Interviewer: How does this 64-residue minibinder sit on its target, a START domain-containing protein from Candidatus Tanganyikabacteria bacterium?

Starting design: SEEEDAMARELIEKLGVSLSDAIGIYIFLIFAGLAPDPDSDDDEVREAARVFMKVFEEVAERER

Target: MLSFASDALAAERQSVRSKPSKFELSANDWAKIAEGEIAVRHVNRGQVNEFFTAGLVKAPVDDVFWYYEDHTNTMRYQNAIRGVRVEEDRTPKRGSGGQGGYRRLSYDLQLPWPVGARKFVLDLEGQGEAGKWGDIYWSKNSGGDCNCGADIDEMMGSYVVTPYPPNRNWSLVRYWVKANMNTWIPGWLVGFVQGRTIPHVVSQARADLEKSGTASKSARNP

Co-folded model of the target and the binder:
């Protein structure tokens, strides 16, 4: 009975993770990605905001997936995260045949003075098939009090890592964040920040995983 | 700078930003991978970081 109930819960979480397919890449997006650009999209509908990022990382799927699965890497690509503590970790060891698992992580966020440090707790669920794909879904832990000082009804996101079709030794990373919160974020504010800050989730993974040369070998010469 | 002050005032004024709203916006930017690094080598990134600092200082002052 307990095993059956756990399987049903895991299956339900996995079905939610397949929804990152809503960042459907146009022919123009694919052309940009092939040139090493990072495709982005901001969608605002009332108090719901979504941000999508997609880019090429010149590394095999498993290297990229386990990079994101390793919480000690989070501070490298999520600016303003100063610490990550493990509250629960049921992820398999890489190479054991399993691809991902459940984690609960407490993040120390650094906001601008005078607000300063805040905590934020996520539930994360990874899954996939070794050598073929992996994804990680995360969501704000609704049962834990973030005590963050904001009125956020929902916050969630995902990493989806799949082979890059032109060269299956490389990976397409699709990243998604959705927040339902008390306020509206105007497109000009996102544009202002985006024009100055390259999306770290992709760019930092490139820097950490494509160690063999020039900026991802200039992406233009994959 | 005067540009940074103008951007901060515009954000506060147009959004009616409370401290809670400013925190929520910034947390979204953190997880979107867009939070500007105040220690960046890039002048424009540091400028964006200062804009958010000015917003937080002003909004927190108003709610004191």
């Amino acid at each position: 009975m307990l095993s059956f109930a756990s399987d049903a819960l895991a299956a339900e979480r996995q079905s939610v993770r397949s929804k990152p397919s809503k960042f459907e890449l146009s022919a123009n997006d694919w052309a940009k990605i092939a040139e090493g650009e990072i495709a982005v999209r901001h969608v605002n509908r009332g108090q719901v905001n979504e941000f999508f990022t997609a880019g090429l990382v010149k590394a095999p799927v498993d290297d990229v997936f386990w990079y994101y699965e390793d919480h000690t890497n989070t501070m490298r690509y999520q600016n303003a995260i100063r610490g990550v503590r493990v509250e629960e970790d049921r992820t398999p060891k890489r190479g054991s045949g399993g691809q991902g698992g459940y984690r609960r992580l407490s993040y120390d966020l650094q906001l601008p003075w005078p607000v300063g440090a805040r905590k934020f707790v996520l539930d994360l669920e990874g899954q996939g098939e070794a050598g073929k794909w992996g994804d990680i879904y995360w969501s704000k832990n609704s049962g834990g009090d973030c005590n963050c000082g904001a009125d956020i009804d929902e916050m969630m996101g995902s990493y989806v890592v799949t082979p890059y079709p032109p060269n299956r030794n490389w990976s397409l990373v699709r990243y998604w964040v959705k927040a339902n919160m008390n306020t509206w974020i105007p497109g000009w504010l996102v544009g202002f920040v985006q024009g100055r800050t390259i999306p770290h989730v992709v760019s930092q993974a490139r820097a950490d995983l494509e160690k063999s040369g020039t900026a991802s070998k200039s992406a233009r010469n994959p | 700078s005067e540009e940074e002050d103008a951007m901060a005032r515009e954000l506060i004024e147009k959004l009616g930003v409370s401290l809670s709203d400013a925190i929520g916006i910034y947390i979204f930017l953190i997880f979107a991978g867009l939070a500007p690094d105040p220690d960046s080598d890039d002048d424009e990134v540091r400028e964006a970081a200062r804009v958010f600092m000015k917003v937080f200082e002003e909004v927190a002052e108003r709610e004191r």

Designer: Its second helix lays Ile27, Phe28 and Phe31 against hydrophobic target strands, while the first and third meet the target's loops and the helix around Trp188. All structures and outcomes here are computed predictions, not measurements. Residues numbered above 64 are the target's; the rest are the binder's unless I say otherwise.

Interviewer: Tyr26 touches the target's Leu111 and Pro112, and Met53 touches Pro112. What happens to binding in the Y26I/M53R mutant?

Designer: It likely goes down. Arg53 still reaches Pro112, but Ile26 keeps only Leu111. An aromatic ring may cover that proline better.

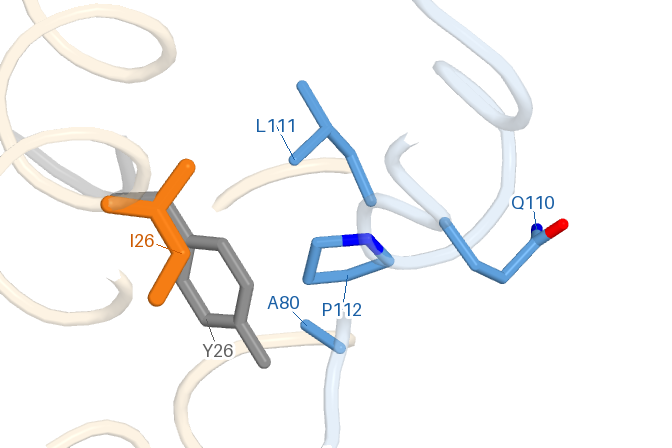
Y26I near target Leu111 and Pro112, with the old side chain gray, the new orange and target residues blue. Here and below, any dashes link polar atoms that lie close in one sampled model; some don't hold up in repeat predictions, and the text doesn't count them.

Interviewer: Ala48 meets Phe192, and Phe52 meets Leu189 and Val193. How does A48S/F52P compare with the best design so far?

Designer: It probably underperforms. Ser48 shifts to Arg196 and Pro52 to Phe192. Proline offers less hydrophobic surface and may distort the third helix.

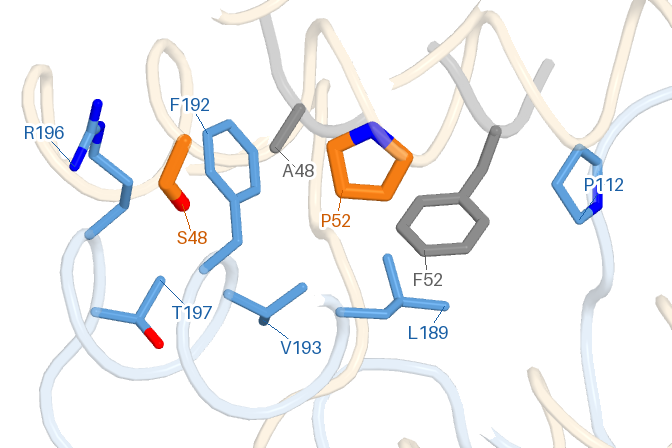
A48S/F52P near target Leu189, Phe192 and Arg196.

Interviewer: Ser20 hydrogen-bonds to the backbone of Gly149 and Asp151, while Phe31 nestles among Tyr107, Leu109, Phe120, Leu122 and Trp138. Is S20F/F31M beneficial?

Designer: No, it is predicted to be detrimental. Phe20 only grazes its loop, and Met31 loses Tyr107, Leu109, Leu122 and backbone hydrogen bonds to Gln78 and Tyr175. Either edit could be responsible.

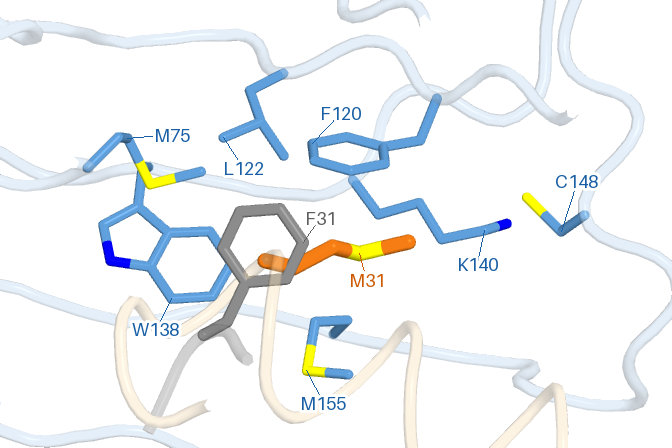
F31M near target Phe120, Trp138 and Met155.

Interviewer: Glu10 rests against Trp188, and Leu19 brushes Val115. What happens with E10R/L19N?

Designer: Binding likely drops sharply. Neither new residue holds a target contact, and Ile23 leaves Leu111, Gly149 and Ala150. Replacing leucine with polar asparagine might unsettle the second helix.

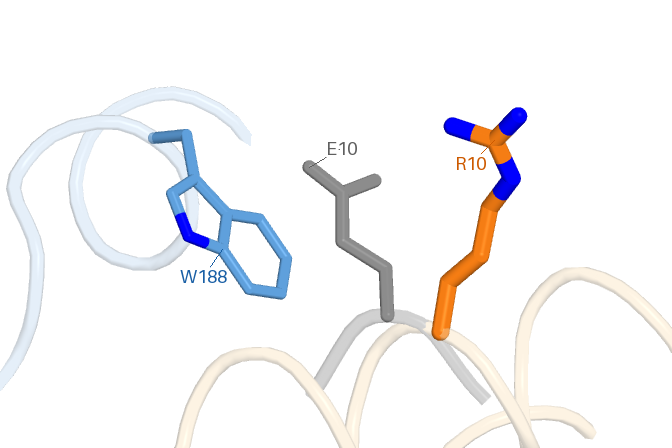
E10R near target Trp188.

Interviewer: How does S20D/Y26S compare, changing the serine bonded to Asp151 and the tyrosine on Leu111 and Pro112?

Designer: It probably underperforms by a wide margin. Asp20 puts negative charge beside Asp151, and Ser26 hardly reaches Leu111. Repulsion and lost packing plausibly both contribute.

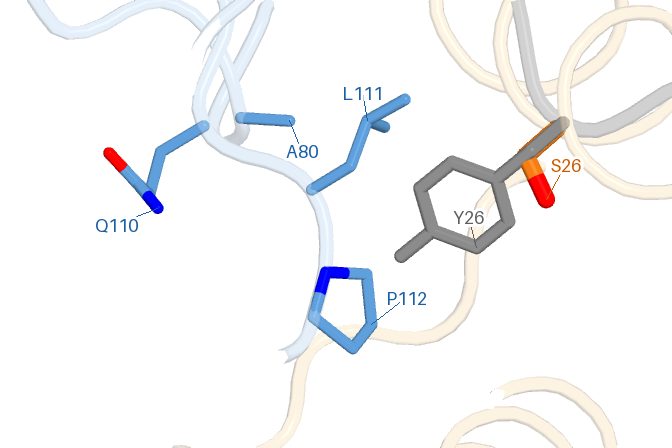
Y26S near target Leu111 and Pro112.

Interviewer: Ile25 contacts Thr183 and Ile185, and Ile30 contacts Ala80, Ile81 and Leu109. Does I25L/I30L help?

Designer: No, it is expected to hurt. Leu25 loses Thr183, and Leu30 loses Ile81. Both remain hydrophobic, so shape seems to matter at one position or both.

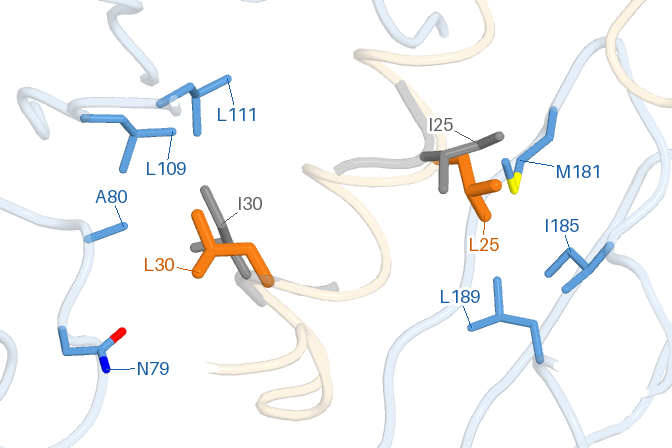
I25L/I30L near target Ala80, Leu109 and Ile185.

Interviewer: Phe28 lies against the target's Phe51, Val177 and Met181, and Ala35's backbone bonds to Asn79. What does F28L/A35M do to binding?

Designer: It likely lowers it. Leu28 keeps most neighbors, while Met35 loses the hydrogen bond. The smaller leucine may fill the space less well.

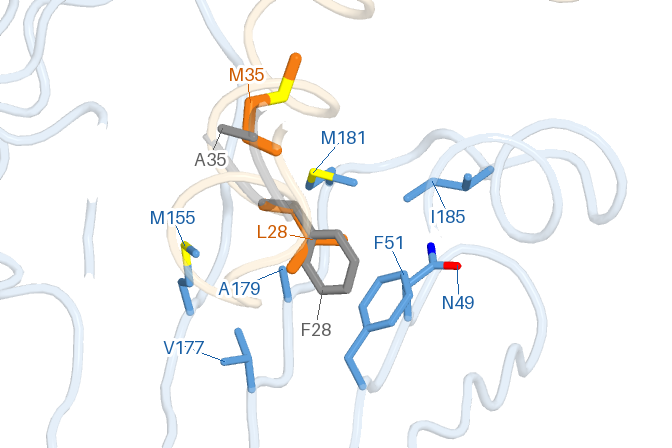
F28L/A35M with target Phe51, Val177 and Met181.

Interviewer: Ala32 touches the target's Phe51, and Phe56 covers Leu111, Pro112 and Val115. How does A32K/F56P fare?

Designer: Probably far worse, and no reliable bound arrangement emerges. Lysine may bury a charge, and proline may break the helix.

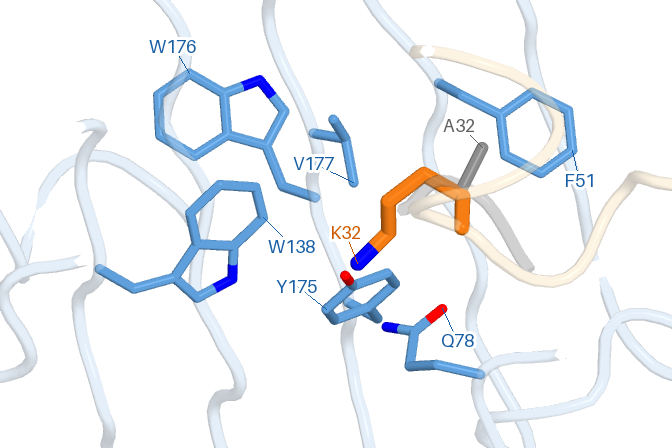
A32K overlaid on the earlier pose, near target Phe51, Tyr175 and Val177.

Interviewer: Leu15 touches Trp184 and Pro186, and Phe31 fills the pocket around Phe120. Is L15R/F31L beneficial?

Designer: No, it is predicted to be strongly detrimental. Arg15 loses Pro186. Leu31 keeps its backbone bonds but, like methionine, misses Tyr107, Leu109 and Leu122, suggesting that this pocket prefers a ring.

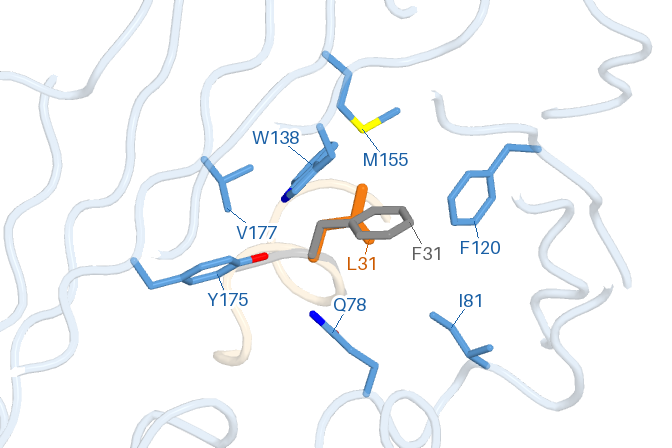
F31L near target Phe120, Trp138 and Tyr175.

Interviewer: Ser20 bonds to the Asp151 loop, and Met53 sits on Pro112. What happens with S20N/M53Y?

Designer: Binding likely stays put, so the starting design remains the reference. Asn20 bonds to Asp151's backbone and Tyr53 contacts Pro112, apparently preserving the old roles.

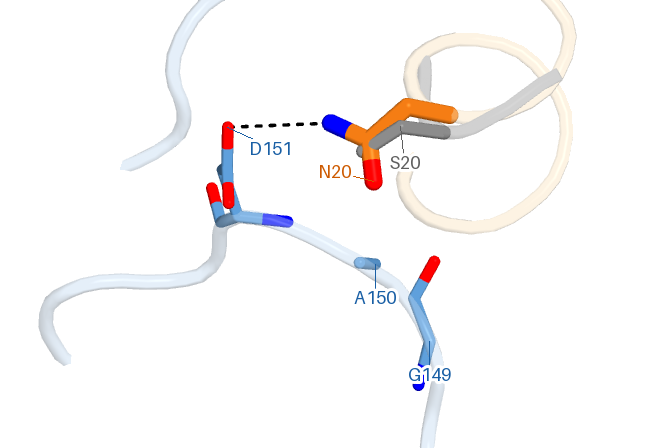
S20N near target Gly149, Ala150 and Asp151.

Interviewer: At those same contacts, how does S20R/M53A compare?

Designer: It probably outperforms the start and becomes the best design so far. Arg20 forms a salt bridge with Asp151 and bonds to Ala150's backbone, while Ala53 only skims Pro112 and Trp113. Complementary charge is a plausible reason, consistent with the aspartate mutant, though neither edit is isolated.

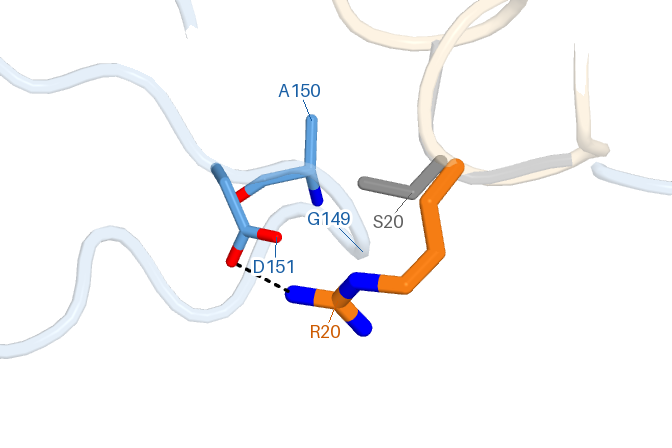
S20R near target Gly149, Ala150 and Asp151.

Interviewer: With those edits carried forward, Leu29 touches Val193 and Glu57 touches Trp113. Is L29P/E57R beneficial?

Designer: Yes, it is predicted to be, and both edits stay. Arg57 lies against Trp113, possibly gaining a cation–π attraction. Pro29 makes only glancing contact with Leu189 and Thr197. Proline usually disrupts helices, and the contacts don't explain its tolerance here.

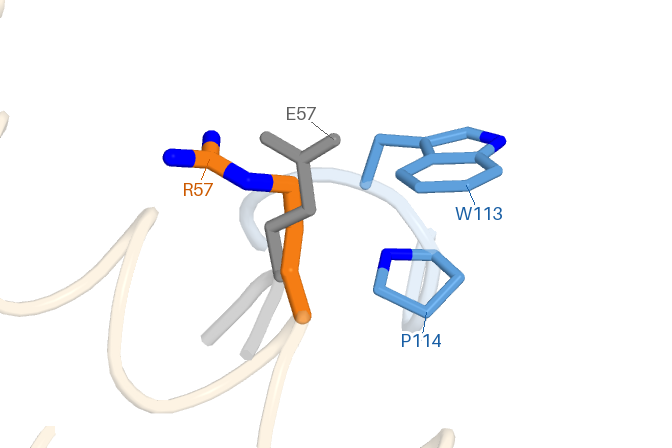
E57R near target Trp113 and Pro114.

Interviewer: Met7 now contacts Trp188, including through a backbone hydrogen bond, and Leu34 meets Thr197 and His200. What happens with M7L/L34G?

Designer: Binding likely falls steeply. Leu7 touches Trp188 without the bond, and Gly34 scarcely reaches the target. Glycine removes packing surface and may loosen the binder's loop.

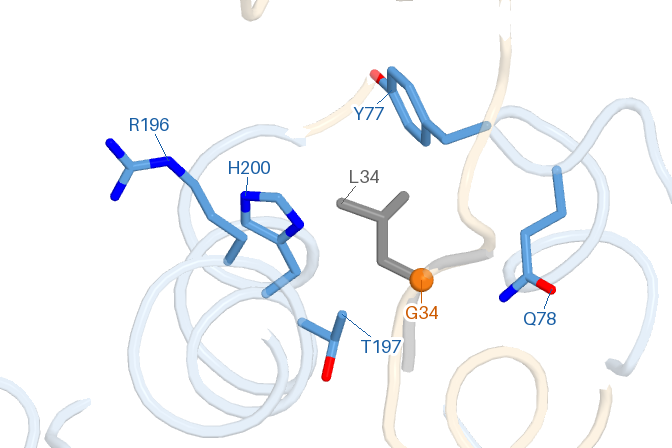
L34G near target Gln78, Thr197 and His200.

Interviewer: Asp21 and Ile25 both touch Thr183. How does D21Q/I25L compare with the best design so far?

Designer: It probably outperforms it, and both edits are kept. Retaining Thr183, Gln21 adds Asp151 and a bond to Asn182's backbone, while Leu25 adds Met181 and Leu189. Removing negative charge near Asp151 may help. I25L also appears in an earlier losing mutant, so its value may depend on its neighbors, or its partner edits may decide both outcomes.

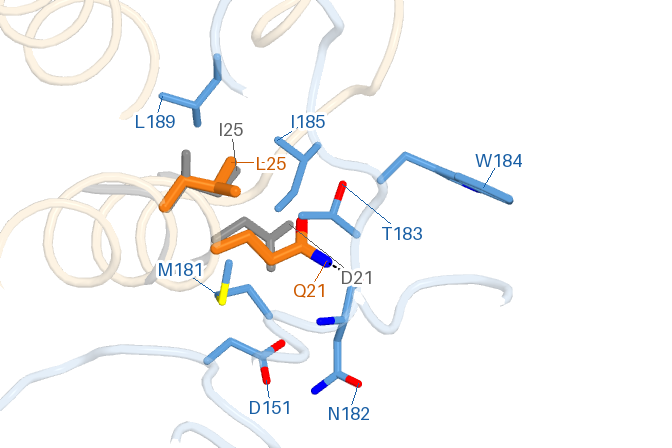
D21Q/I25L near target Asp151, Asn182, Thr183 and Leu189.

Interviewer: Gly24 lightly touches Ala150, Ile152, Met155 and Met181, and Arg57 rests on Trp113. Does G24Q/R57M help?

Designer: No, it is expected to hurt greatly, and the mutant cannot be placed with confidence. Glutamine may not fit where glycine lets the helix approach closely, though losing arginine could matter too.

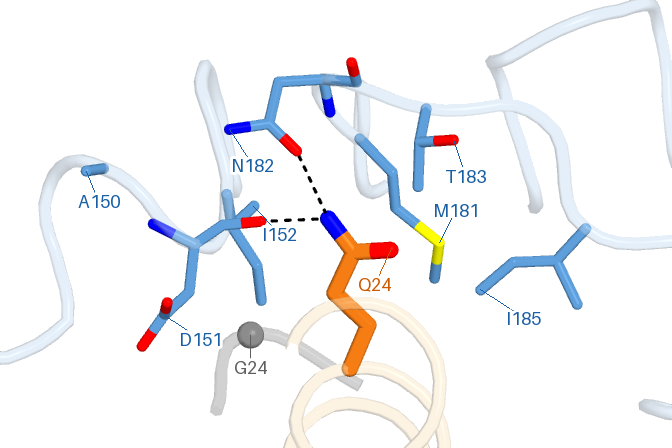
G24Q overlaid on the earlier pose, near target Ala150, Ile152 and Met181.

Interviewer: Glu44 forms a salt bridge with Arg196, and the binder's Val51 touches Trp188. What happens with E44W/V51M?

Designer: Binding likely goes down. Trp44 spreads across Gly191, Phe192, Gly195 and Arg196, and Met51 keeps Trp188. The added surface may not repay the lost charge pair.

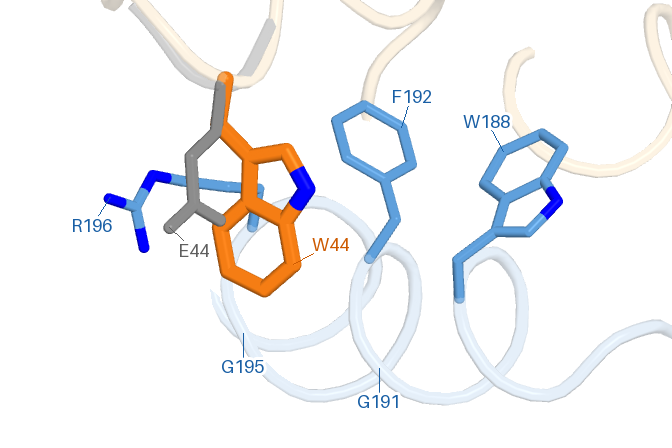
E44W near target Phe192 and Arg196.

Interviewer: Arg20 hydrogen-bonds to Ala150 and Asp151, and Phe56 covers Leu111, Pro112 and Val115. How does R20Y/F56S compare?

Designer: It probably underperforms badly, with no dependable docking to inspect. Changing a polar anchor and removing a hydrophobic one together may be too costly.

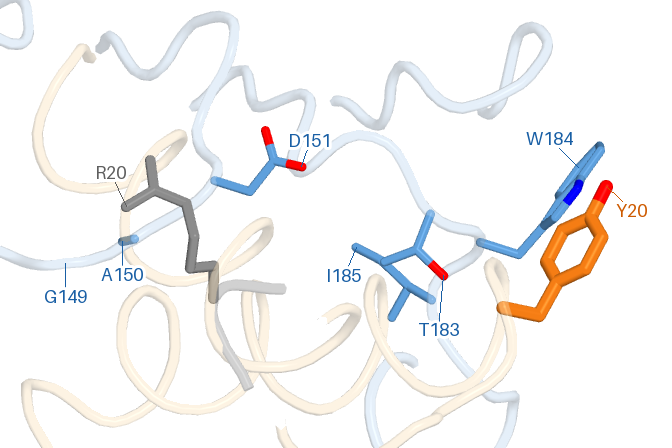
R20Y overlaid on the earlier pose, near target Gly149, Ala150 and Asp151.

Interviewer: Which design is best overall?

Designer: The one carrying S20R/D21Q/I25L/L29P/M53A/E57R. It is predicted to bind far better than the start, with a confidently modeled interface.

Its sequence is: SEEEDAMARELIEKLGVSLRQAIGLYIFPIFAGLAPDPDSDDDEVREAARVFAKVFREVAERER

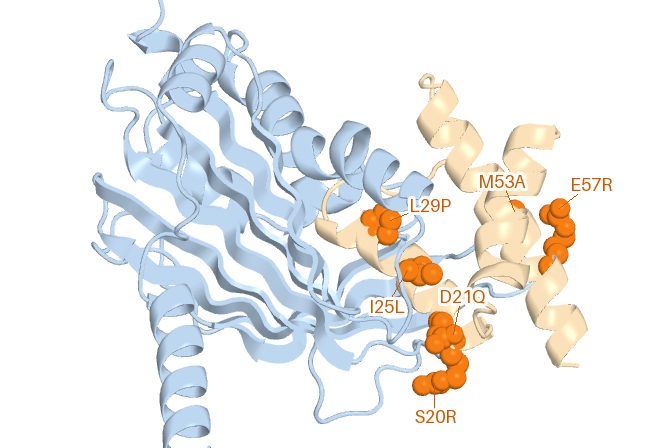
The final complex, with the target pale blue, the binder pale orange and changed side chains as orange spheres.

Interviewer: What does this target want from a binder?

Designer: The predictions favor a hydrophobic second helix against the target's strands, with aromatic Phe28 and Phe31, aliphatic Leu25, Ile27 and Ile30, and tiny Gly24. Rings at Tyr26 and Phe56 cover the target's Leu111 and Pro112. Met7 and Leu15 meet the stretch from Trp184 to Trp188, and Leu34 meets Thr197 and His200.

Around that core, they favor matched polar groups: Arg20 and neutral Gln21 by Asp151, Glu44 by Arg196, and Arg57 on Trp113. In the final model, Arg20 holds its loop through packing and hydrogen bonds to the backbone rather than a salt bridge, so charge is probably only part of its value.

They disfavor negative charge near Asp151, shrinking the core aromatics, long polar side chains at 24 or 32, and proline at 52 or 56. Because the edits come in pairs, each single-position preference remains an inference.